# Nanobody side chains against a DUF3572 family protein

The target was a DUF3572 family protein from Sphingosinicellaceae.

Target sequence: MGQGGHERTAPPAEGAANEAWDVLMLRALAVIVAEEHLRSRFLALTGYTPHDLVARAGRPDLRHAVADFLAGHEPDLRFVAARLGLEPRRLCAPC

Starting nanobody, numbered sequentially: QVQLVESGGGLVQAGGSLRLSCAASGFGIPPLFMYWYRQAPGKEREWVAAILLDFDATEYADSVKGRFTISRDNAKNTVYLQMNSLKPEDTAVYYCYVIGIGGYWGQGTQVTVSA

In silico complex, binder last:
């Protein structure tokens, strides 16, 4: 599995610590999109449309937006972490 | 157990068509995002197309717009990539990538386009 290229909408493709983080943010995004209340709040806060989520899935700005969303509201962070089977700190570097 | 099965690759002359399939199974929650990537020899893996399944929202890399179409089978968690007007530069191993609660790569299927 290769490293995602620059400027592509790609999830991480190979194993390293930074790749693990990028994959976790995409997994968190999938949980956010699946849960209507989180999805609605995420889209409202970011101004993204569902089309933007598809177009930006591999881009750092979308992954940063996911990280900020989780860091900004602990109950959402805990919900997403529980759905992924992870400790919340795995999804929130400043926490 | 989560499984991704790609199929439909092969050898085709330039100008021809192929249809790739990515069938996903073993998910407890249906996948939300499906992507196609490709990797040509000596190059980095690059994104080709994506679909957000709940909205049928699609996007394509500029290099394939108008030639490739991503679609889904609503009943089977299967995504297709219809590739038309193929060019030698489309030669690559094509991978599907699926995001639901977890993220998963397929094994890849070879597409070879001869001049």
């Amino acid at each position: 599995m290769g490293q995602g290229g620059h400027e592509r909408t790609a999830p991480p493709a190979e194993g390293a610590a930074n790749e693990a983080w990028d994959v976790l943010m995409l997994r968190a995004l999938a949980v956010i999109v699946a849960e209507e209340h989180l999805r609605s709040r995420f889209l409202a806060l970011t101004g993204y449309t569902p089309h933007d989520l598809v177009a930006r899935a591999g881009r750092p700005d979308l992954r940063h937006a996911v990280a900020d969303f989780l860091a900004g509201h602990e109950p959402d962070l805990r919900f997403v972490a529980a759905r992924l089977g992870l400790e919340p700190r795995r999804l929130c570097a400043p926490c | 157990q989560v499984q991704l099965v790609e199929s439909g690759g092969g050898l085709v002359q330039a100008g021809g068509s192929l249809r790739l399939s990515c069938a996903a199974s073993g998910f407890g929650i249906p996948p939300l995002f499906m992507y196609w990537y490709r990797q040509a020899p000596g190059k980095e893996r690059e994104w080709v197309a994506a679909i957000l399944l709940d909205f049928d929202a699609t996007e394509y890399a500029d290099s394939v717009k108008g030639r490739f179409t991503i679609s889904r089978d609503n009943a089977k968690n299967t995504v297709y990539l219809q590739m038309n007007s193929l060019k030698p530069e489309d030669t690559a191993v094509y991978y599907c990538y699926v995001i639901g609660i977890g993220g998963y790569w397929g094994q890849g299927t070879q597409v070879t386009v001869s001049a």

All structures and effects on binding were computed predictions, not measurements.

## The three CDR loops

The first design combined F33->D in CDR1, E59->S in CDR2 and G103->Q in CDR3. The starting nanobody, our initial baseline, had no reliable pose from which to read contacts. Predicted binding strength seemed lower than the baseline's. The variant could not be placed reliably either, so the decline went unexplained.

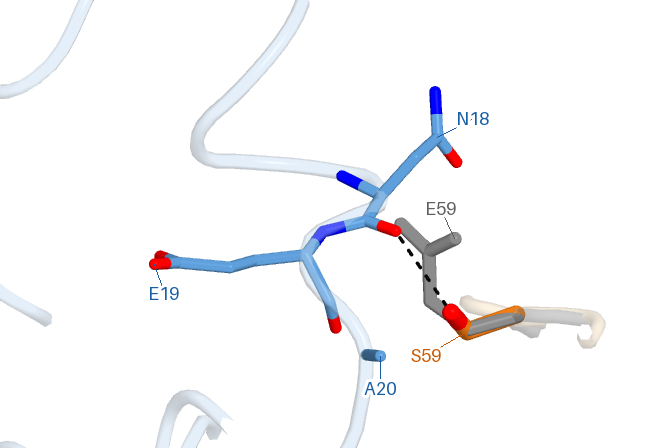
E59->S near target N18, E19 and A20, with the old binder laid onto the new pose, the old side chain gray, the new one orange and target residues blue. Each close-up shows one of several predicted models, with close polar atoms joined by dashes; a bond that most other predictions lack is treated as absent in the text.

Y35->F removed a hydroxyl from a CDR1 residue whose contacts were still unknown. This variant was predicted to bind more tightly and became the baseline. A credible pose emerged with F35 against target A57, suggesting that a wholly nonpolar ring suited this spot.

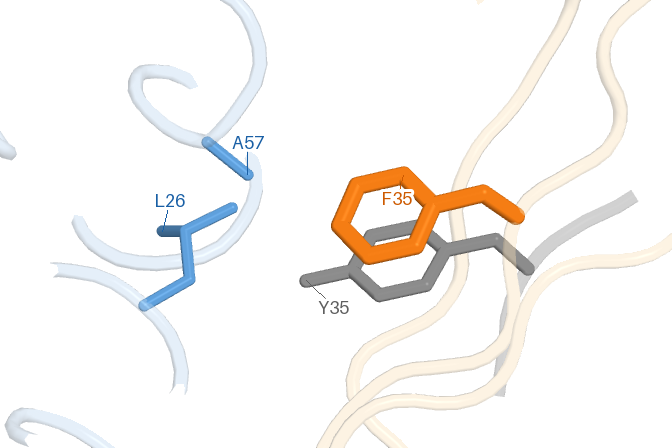
Y35->F with target L26 and A57.

G102->N replaced a CDR3 glycine that grazed target R27. The variant was expected to bind about as well and was not kept. Asparagine also only brushed R27, apparently adding little.

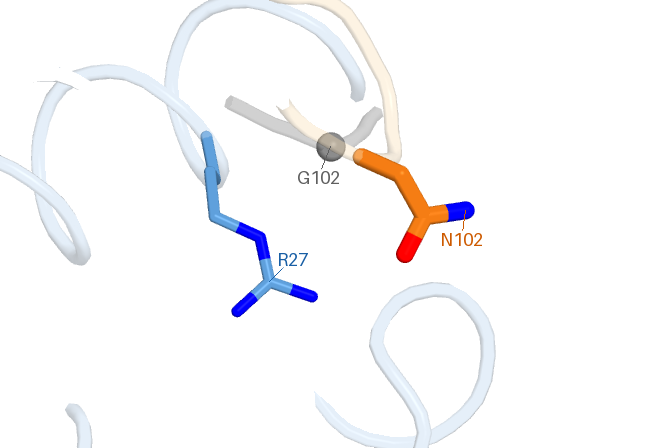
G102->N with target R27.

## CDR2 and the neighbouring loops

D54->V changed a CDR2 aspartate with no persistent target contact. As a result, predicted affinity decreased. Valine found no partner either, and binder A57 lost its packing on target H51. The aspartate may have helped shape the loop.

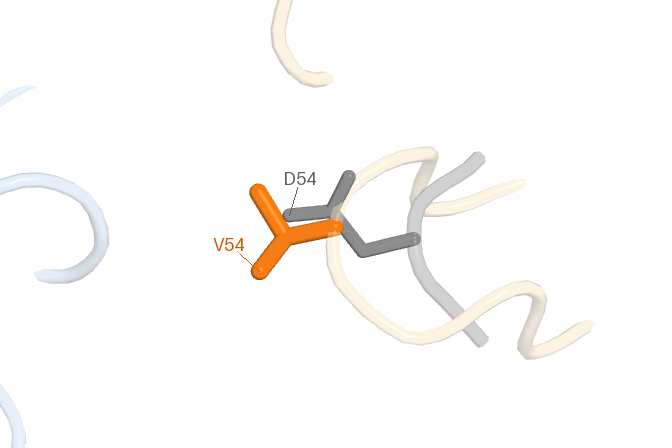
D54->V, with no target residue near enough to draw.

The next design combined M34->V, A57->S and G103->E. Binder M34 had no lasting target contact, binder A57 lay against target H51 and V54, and G103 skimmed target R27. The prediction was for far tighter binding, and all three replacements entered the baseline.

V34 still had no steady partner, S57 retained target V54, and E103 packed against target V23. Binder F35 gained target P11, binder Y37 hydrogen-bonded to that proline's backbone, and binder D54 reached target V33. This broader interface plausibly explained the gain, but no one replacement could be credited.

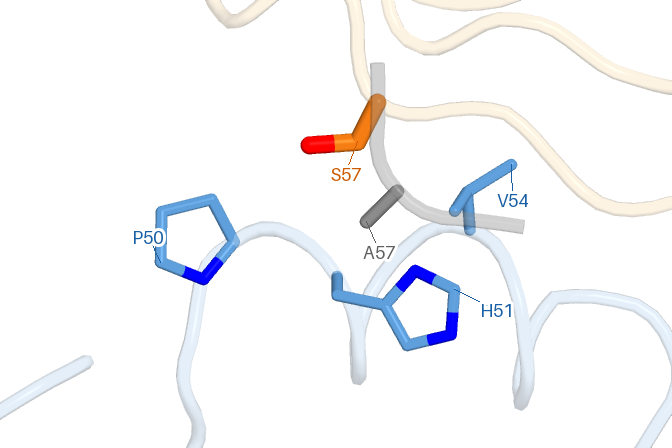
A57->S with target P50, H51 and V54.

T58->P altered a CDR2 residue in light contact with target H51 and V54. Modelled binding strength fell below the baseline's. Proline grazed only H51. Binder F55 gained target V33 and binder E59 gained target H51, but binder L32, F33 and L52 lost target L29, A57 and P50, respectively. Proline restricts the backbone and lacks an amide hydrogen, which may have disturbed the loop's fit.

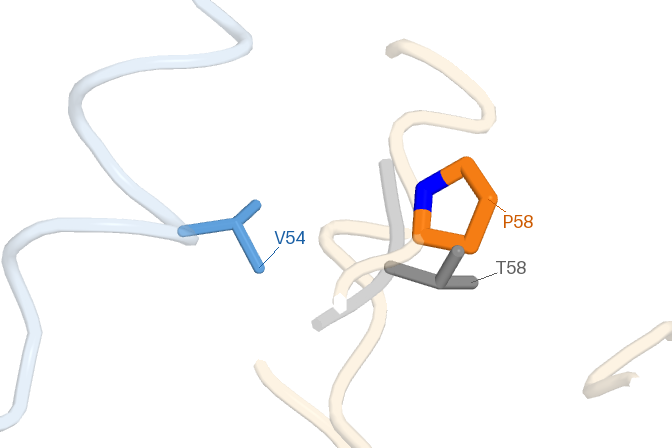
T58->P with target V54.

G102->R returned to the CDR3 glycine at the edge of target R27. The variant was predicted to bind about as tightly as the baseline, which stayed unchanged. Contact remained marginal, so the two positive charges could probably avoid each other.

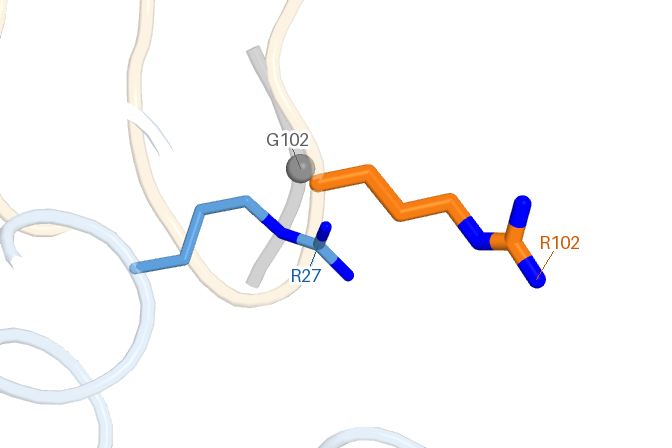
G102->R with target R27.

L52->H replaced a CDR2 leucine nestled against target P50 and L53. The variant was expected to bind far worse. No dependable pose remained, perhaps because a rigid, polar ring fitted poorly on this hydrophobic patch.

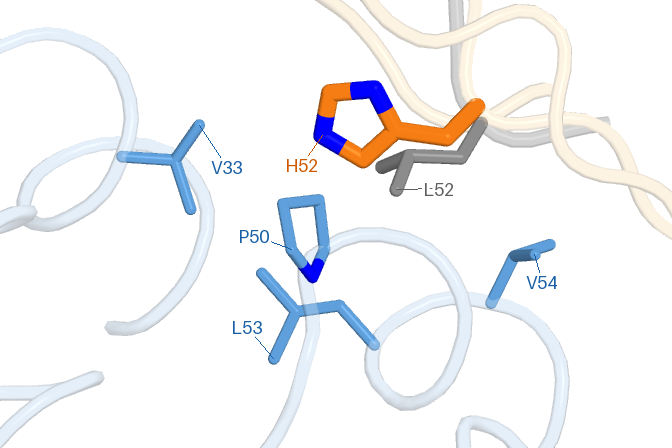
L52->H with target V33, P50, L53 and V54.

F55->T in CDR2 came together with G100->M and G102->L in CDR3. F55 had rested on target R39 and P50, G100 had brushed target R27 and A30, and G102 had brushed R27. With these replacements, computed affinity dropped sharply. The pose became uncertain. Losing the aromatic surface or crowding CDR3 could each have contributed.

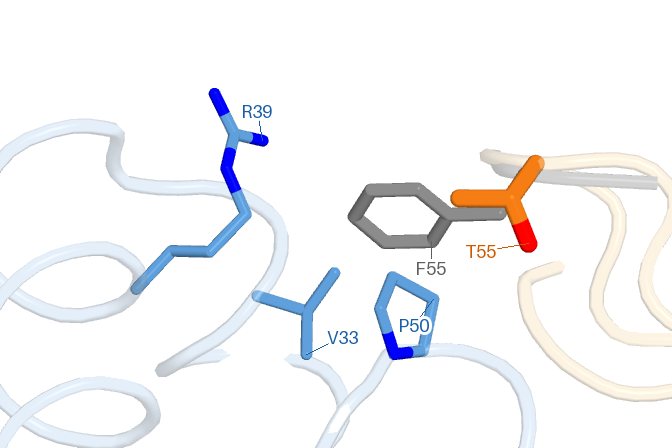
F55->T near target V33, R39 and P50, with the variant laid onto the earlier design's pose.

## CDR1 position 35 and the CDR3 face

F35->Y restored the hydroxyl to a ring that now sat against target P11 and A57. The prediction was for much looser binding. Tyrosine only grazed A57, and binder Y37 lost its hydrogen bond to the P11 backbone. Both directions of this swap thus suggested that the hydroxyl was poorly accommodated.

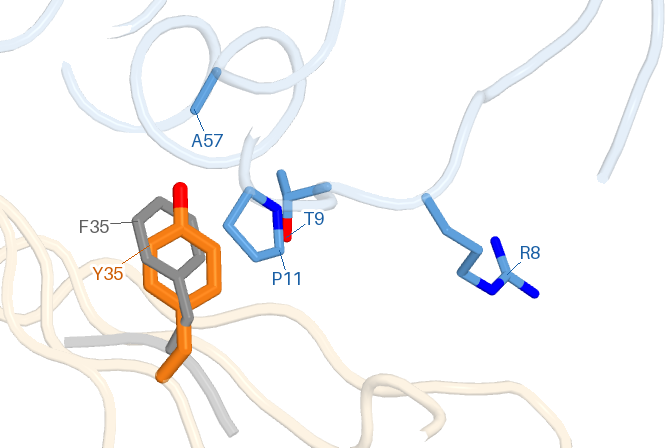
F35->Y with target R8, T9, P11 and A57.

G100->R isolated the CDR3 position lying lightly against target R27 and A30. Predicted binding strength seemed far below the baseline's. Arginine made only the same faint contacts, and the pose shifted. The backbone of binder T58 gained a hydrogen bond to target H51, but binder L32, F33 and Y37 lost their hold on target L29, A57 and P11, respectively. There was probably too little room for a long side chain, consistent with the earlier methionine design.

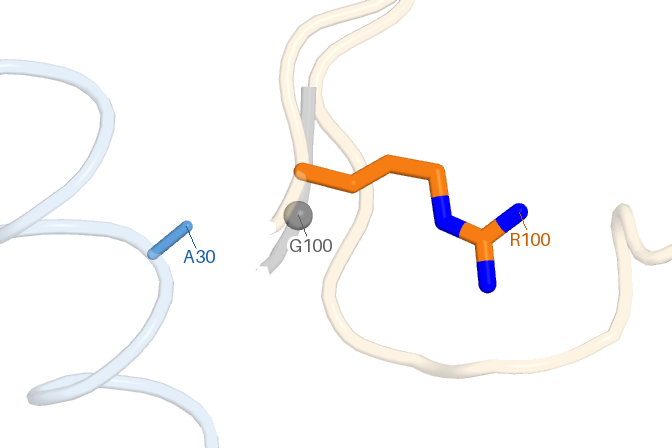
G100->R with target A30.

Another design combined S57->W in CDR2 with I99->L and I101->D in CDR3. S57 had contacted target V54, and I99 target L26 and R27. I101 had packed on target L84 while its backbone hydrogen-bonded to R27. The variant was predicted to bind much less tightly. It had no trustworthy pose, and the possible causes were inseparable: added bulk at 57, altered branching at 99 and charge beside a leucine at 101.

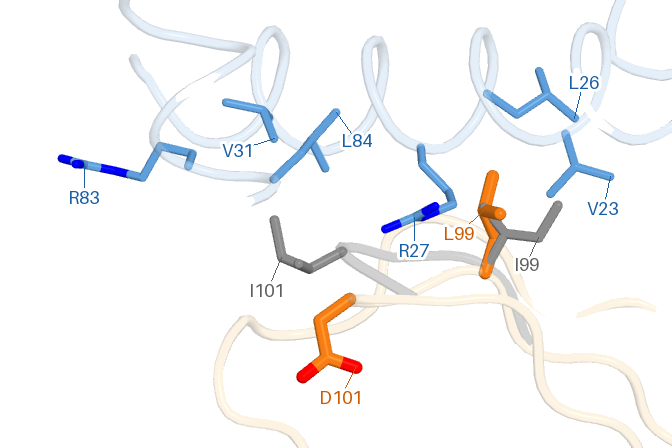
I99->L and I101->D near target V23, L26, R27, V31, R83 and L84, with the variant laid onto the earlier design's pose.

G102->D put a negative charge where glycine skimmed target R27. The variant was expected to bind about as well, and the baseline stood. Aspartate did form a salt bridge with R27, but at an exposed edge such a pair may only repay the cost of displacing water.

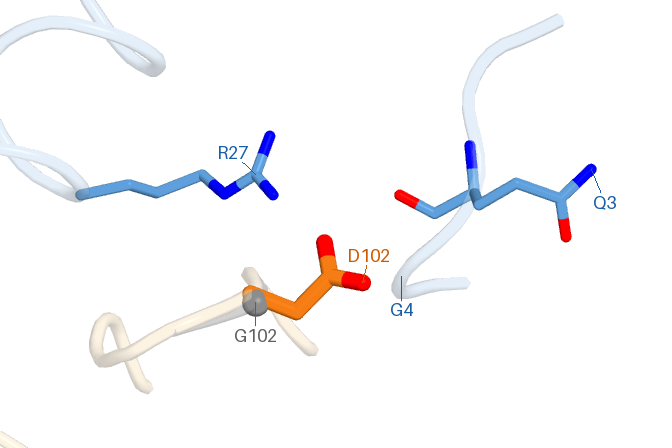
G102->D with target Q3, G4 and R27.

## The loops against the target's helices

L32->Q replaced a CDR1 leucine lying on target L29, A30 and V33. As a result, predicted affinity increased, and this design became the baseline.

The pose shifted, placing Q32 on target A30, V33 and A34. Binder D54 formed a salt bridge with target R39, binder F55 gained target V33, and the binder T58 backbone hydrogen-bonded to target H51. Meanwhile, binder F33 left target L53, V54 and A57. Glutamine can pack with its methylenes while keeping its amide in water, and the benefit may have come from reseating the whole interface.

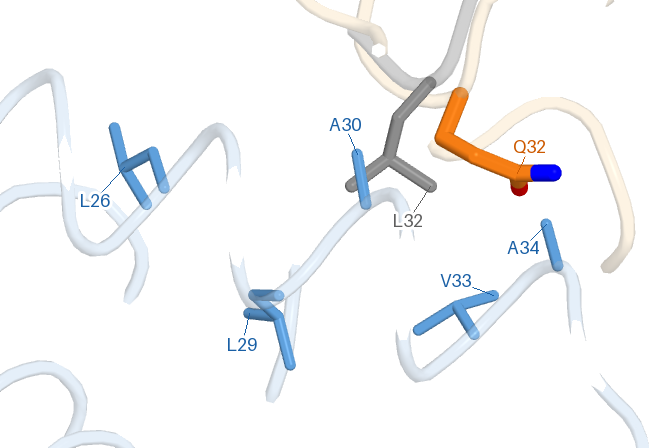
L32->Q with target L26, L29, A30, V33 and A34.

F33->H and F35->I in CDR1 were combined with E59->D in CDR2. F33 had covered target L29 and A30, and F35 target A57. E59 had hydrogen-bonded to target H51 and packed on target V54 and A55. Binding was predicted to be far looser. No convincing pose survived. Poorer nonpolar packing or aspartate's shorter reach might have been responsible.

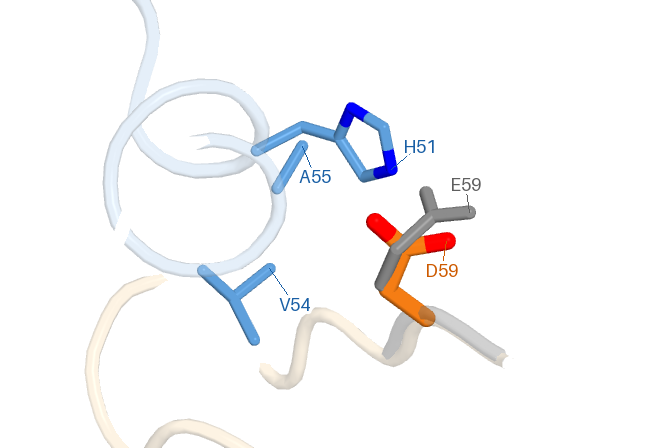
E59->D near target H51, V54 and A55, with the variant laid onto the earlier design's pose.

G100->S, I101->A and G102->N changed adjacent CDR3 residues. Both glycines had grazed target R27, G100 also target A30, and I101 had contacted target L84 and, through its backbone, R27. Modelled binding strength seemed level with the baseline, which was retained.

S100 kept the light contacts, A101 kept the backbone hydrogen bond but lost L84, and N102 hydrogen-bonded to R27. Binder I29, F33 and W47 gained target R83, L53 and A10, respectively, while binder F55 lost target V33. Small residues apparently fitted here, although gains may have masked losses.

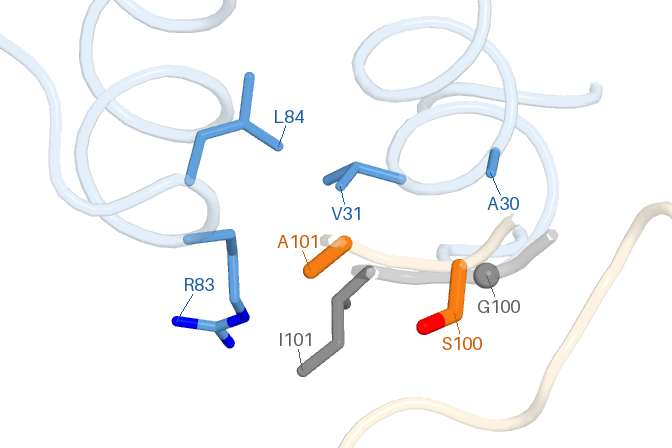
I101->A and G100->S with target A30, V31, R83 and L84.

L52->Y enlarged the CDR2 leucine resting on target L53. The variant was predicted to bind far less tightly. Yet tyrosine touched target V33, P50 and L53, and binder F33 gained target V33, L53 and V54, while binder F55 lost V33. These contacts did not readily explain the drop. Together with histidine, the result suggested that a polar aromatic ring suited this site poorly.

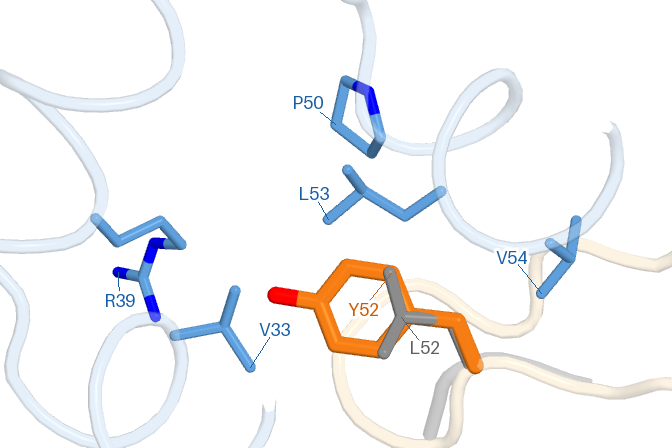
L52->Y with target V33, R39, P50, L53 and V54.

G102->N was tried alone on this baseline, where glycine still brushed target R27. The variant was expected to bind about as well and was not adopted. Asparagine now hydrogen-bonded to R27, but like the salt bridge, this bond seemed to offer little net benefit.

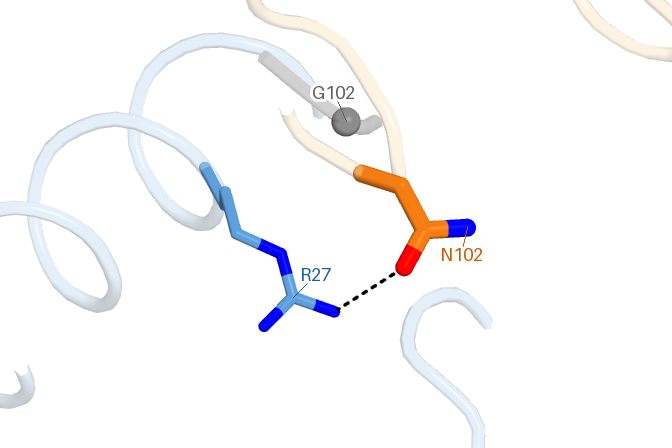
G102->N with target R27.

## The whole interface

The best design carried L32->Q, M34->V, Y35->F, A57->S and G103->E. It had a confidently modelled interface and was predicted to bind far better than the starting nanobody.

Final sequence: QVQLVESGGGLVQAGGSLRLSCAASGFGIPPQFVFWYRQAPGKEREWVAAILLDFDSTEYADSVKGRFTISRDNAKNTVYLQMNSLKPEDTAVYYCYVIGIGEYWGQGTQVTVSA

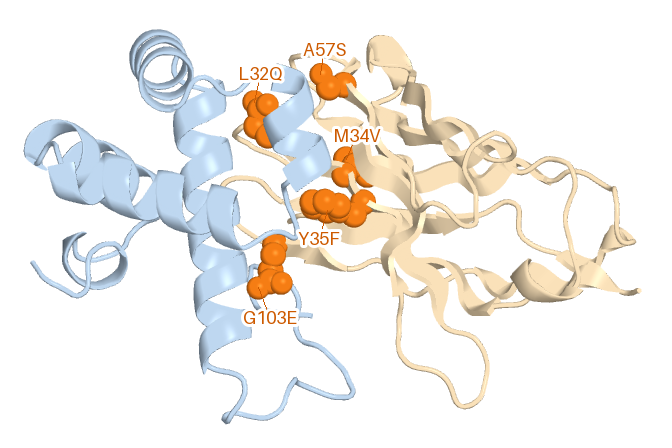
The final complex, with the target pale blue, the binder pale orange and side chains that differ from the start as orange spheres.

The predictions favored nonpolar packing at the heart of the interface, most clearly binder F35 against target A57 and binder L52 against target L53. They also preferred glutamine to leucine at binder 32, along target A30, V33 and A34, and aspartate to valine at binder 54, which ultimately paired with target R39. Binder T58, preferred to proline, offered its backbone to target H51.

Other modelled contacts were never tested singly. Binder F33 covered target L29 and A30, binder F55 lay on target V33, R39 and P50, and binder E59 hydrogen-bonded to target H51. In CDR3, I99 packed on target L26 and R27, the I101 backbone bonded to R27, and E103 met target V23. Framework W105 rested on target M1.

The predictions favored keeping binder 100 small and avoiding tyrosine at 35, histidine or tyrosine at 52, and proline at 58. Binder 102 tolerated asparagine, arginine and aspartate, but even new polar bonds from there to target R27 brought no predicted gain.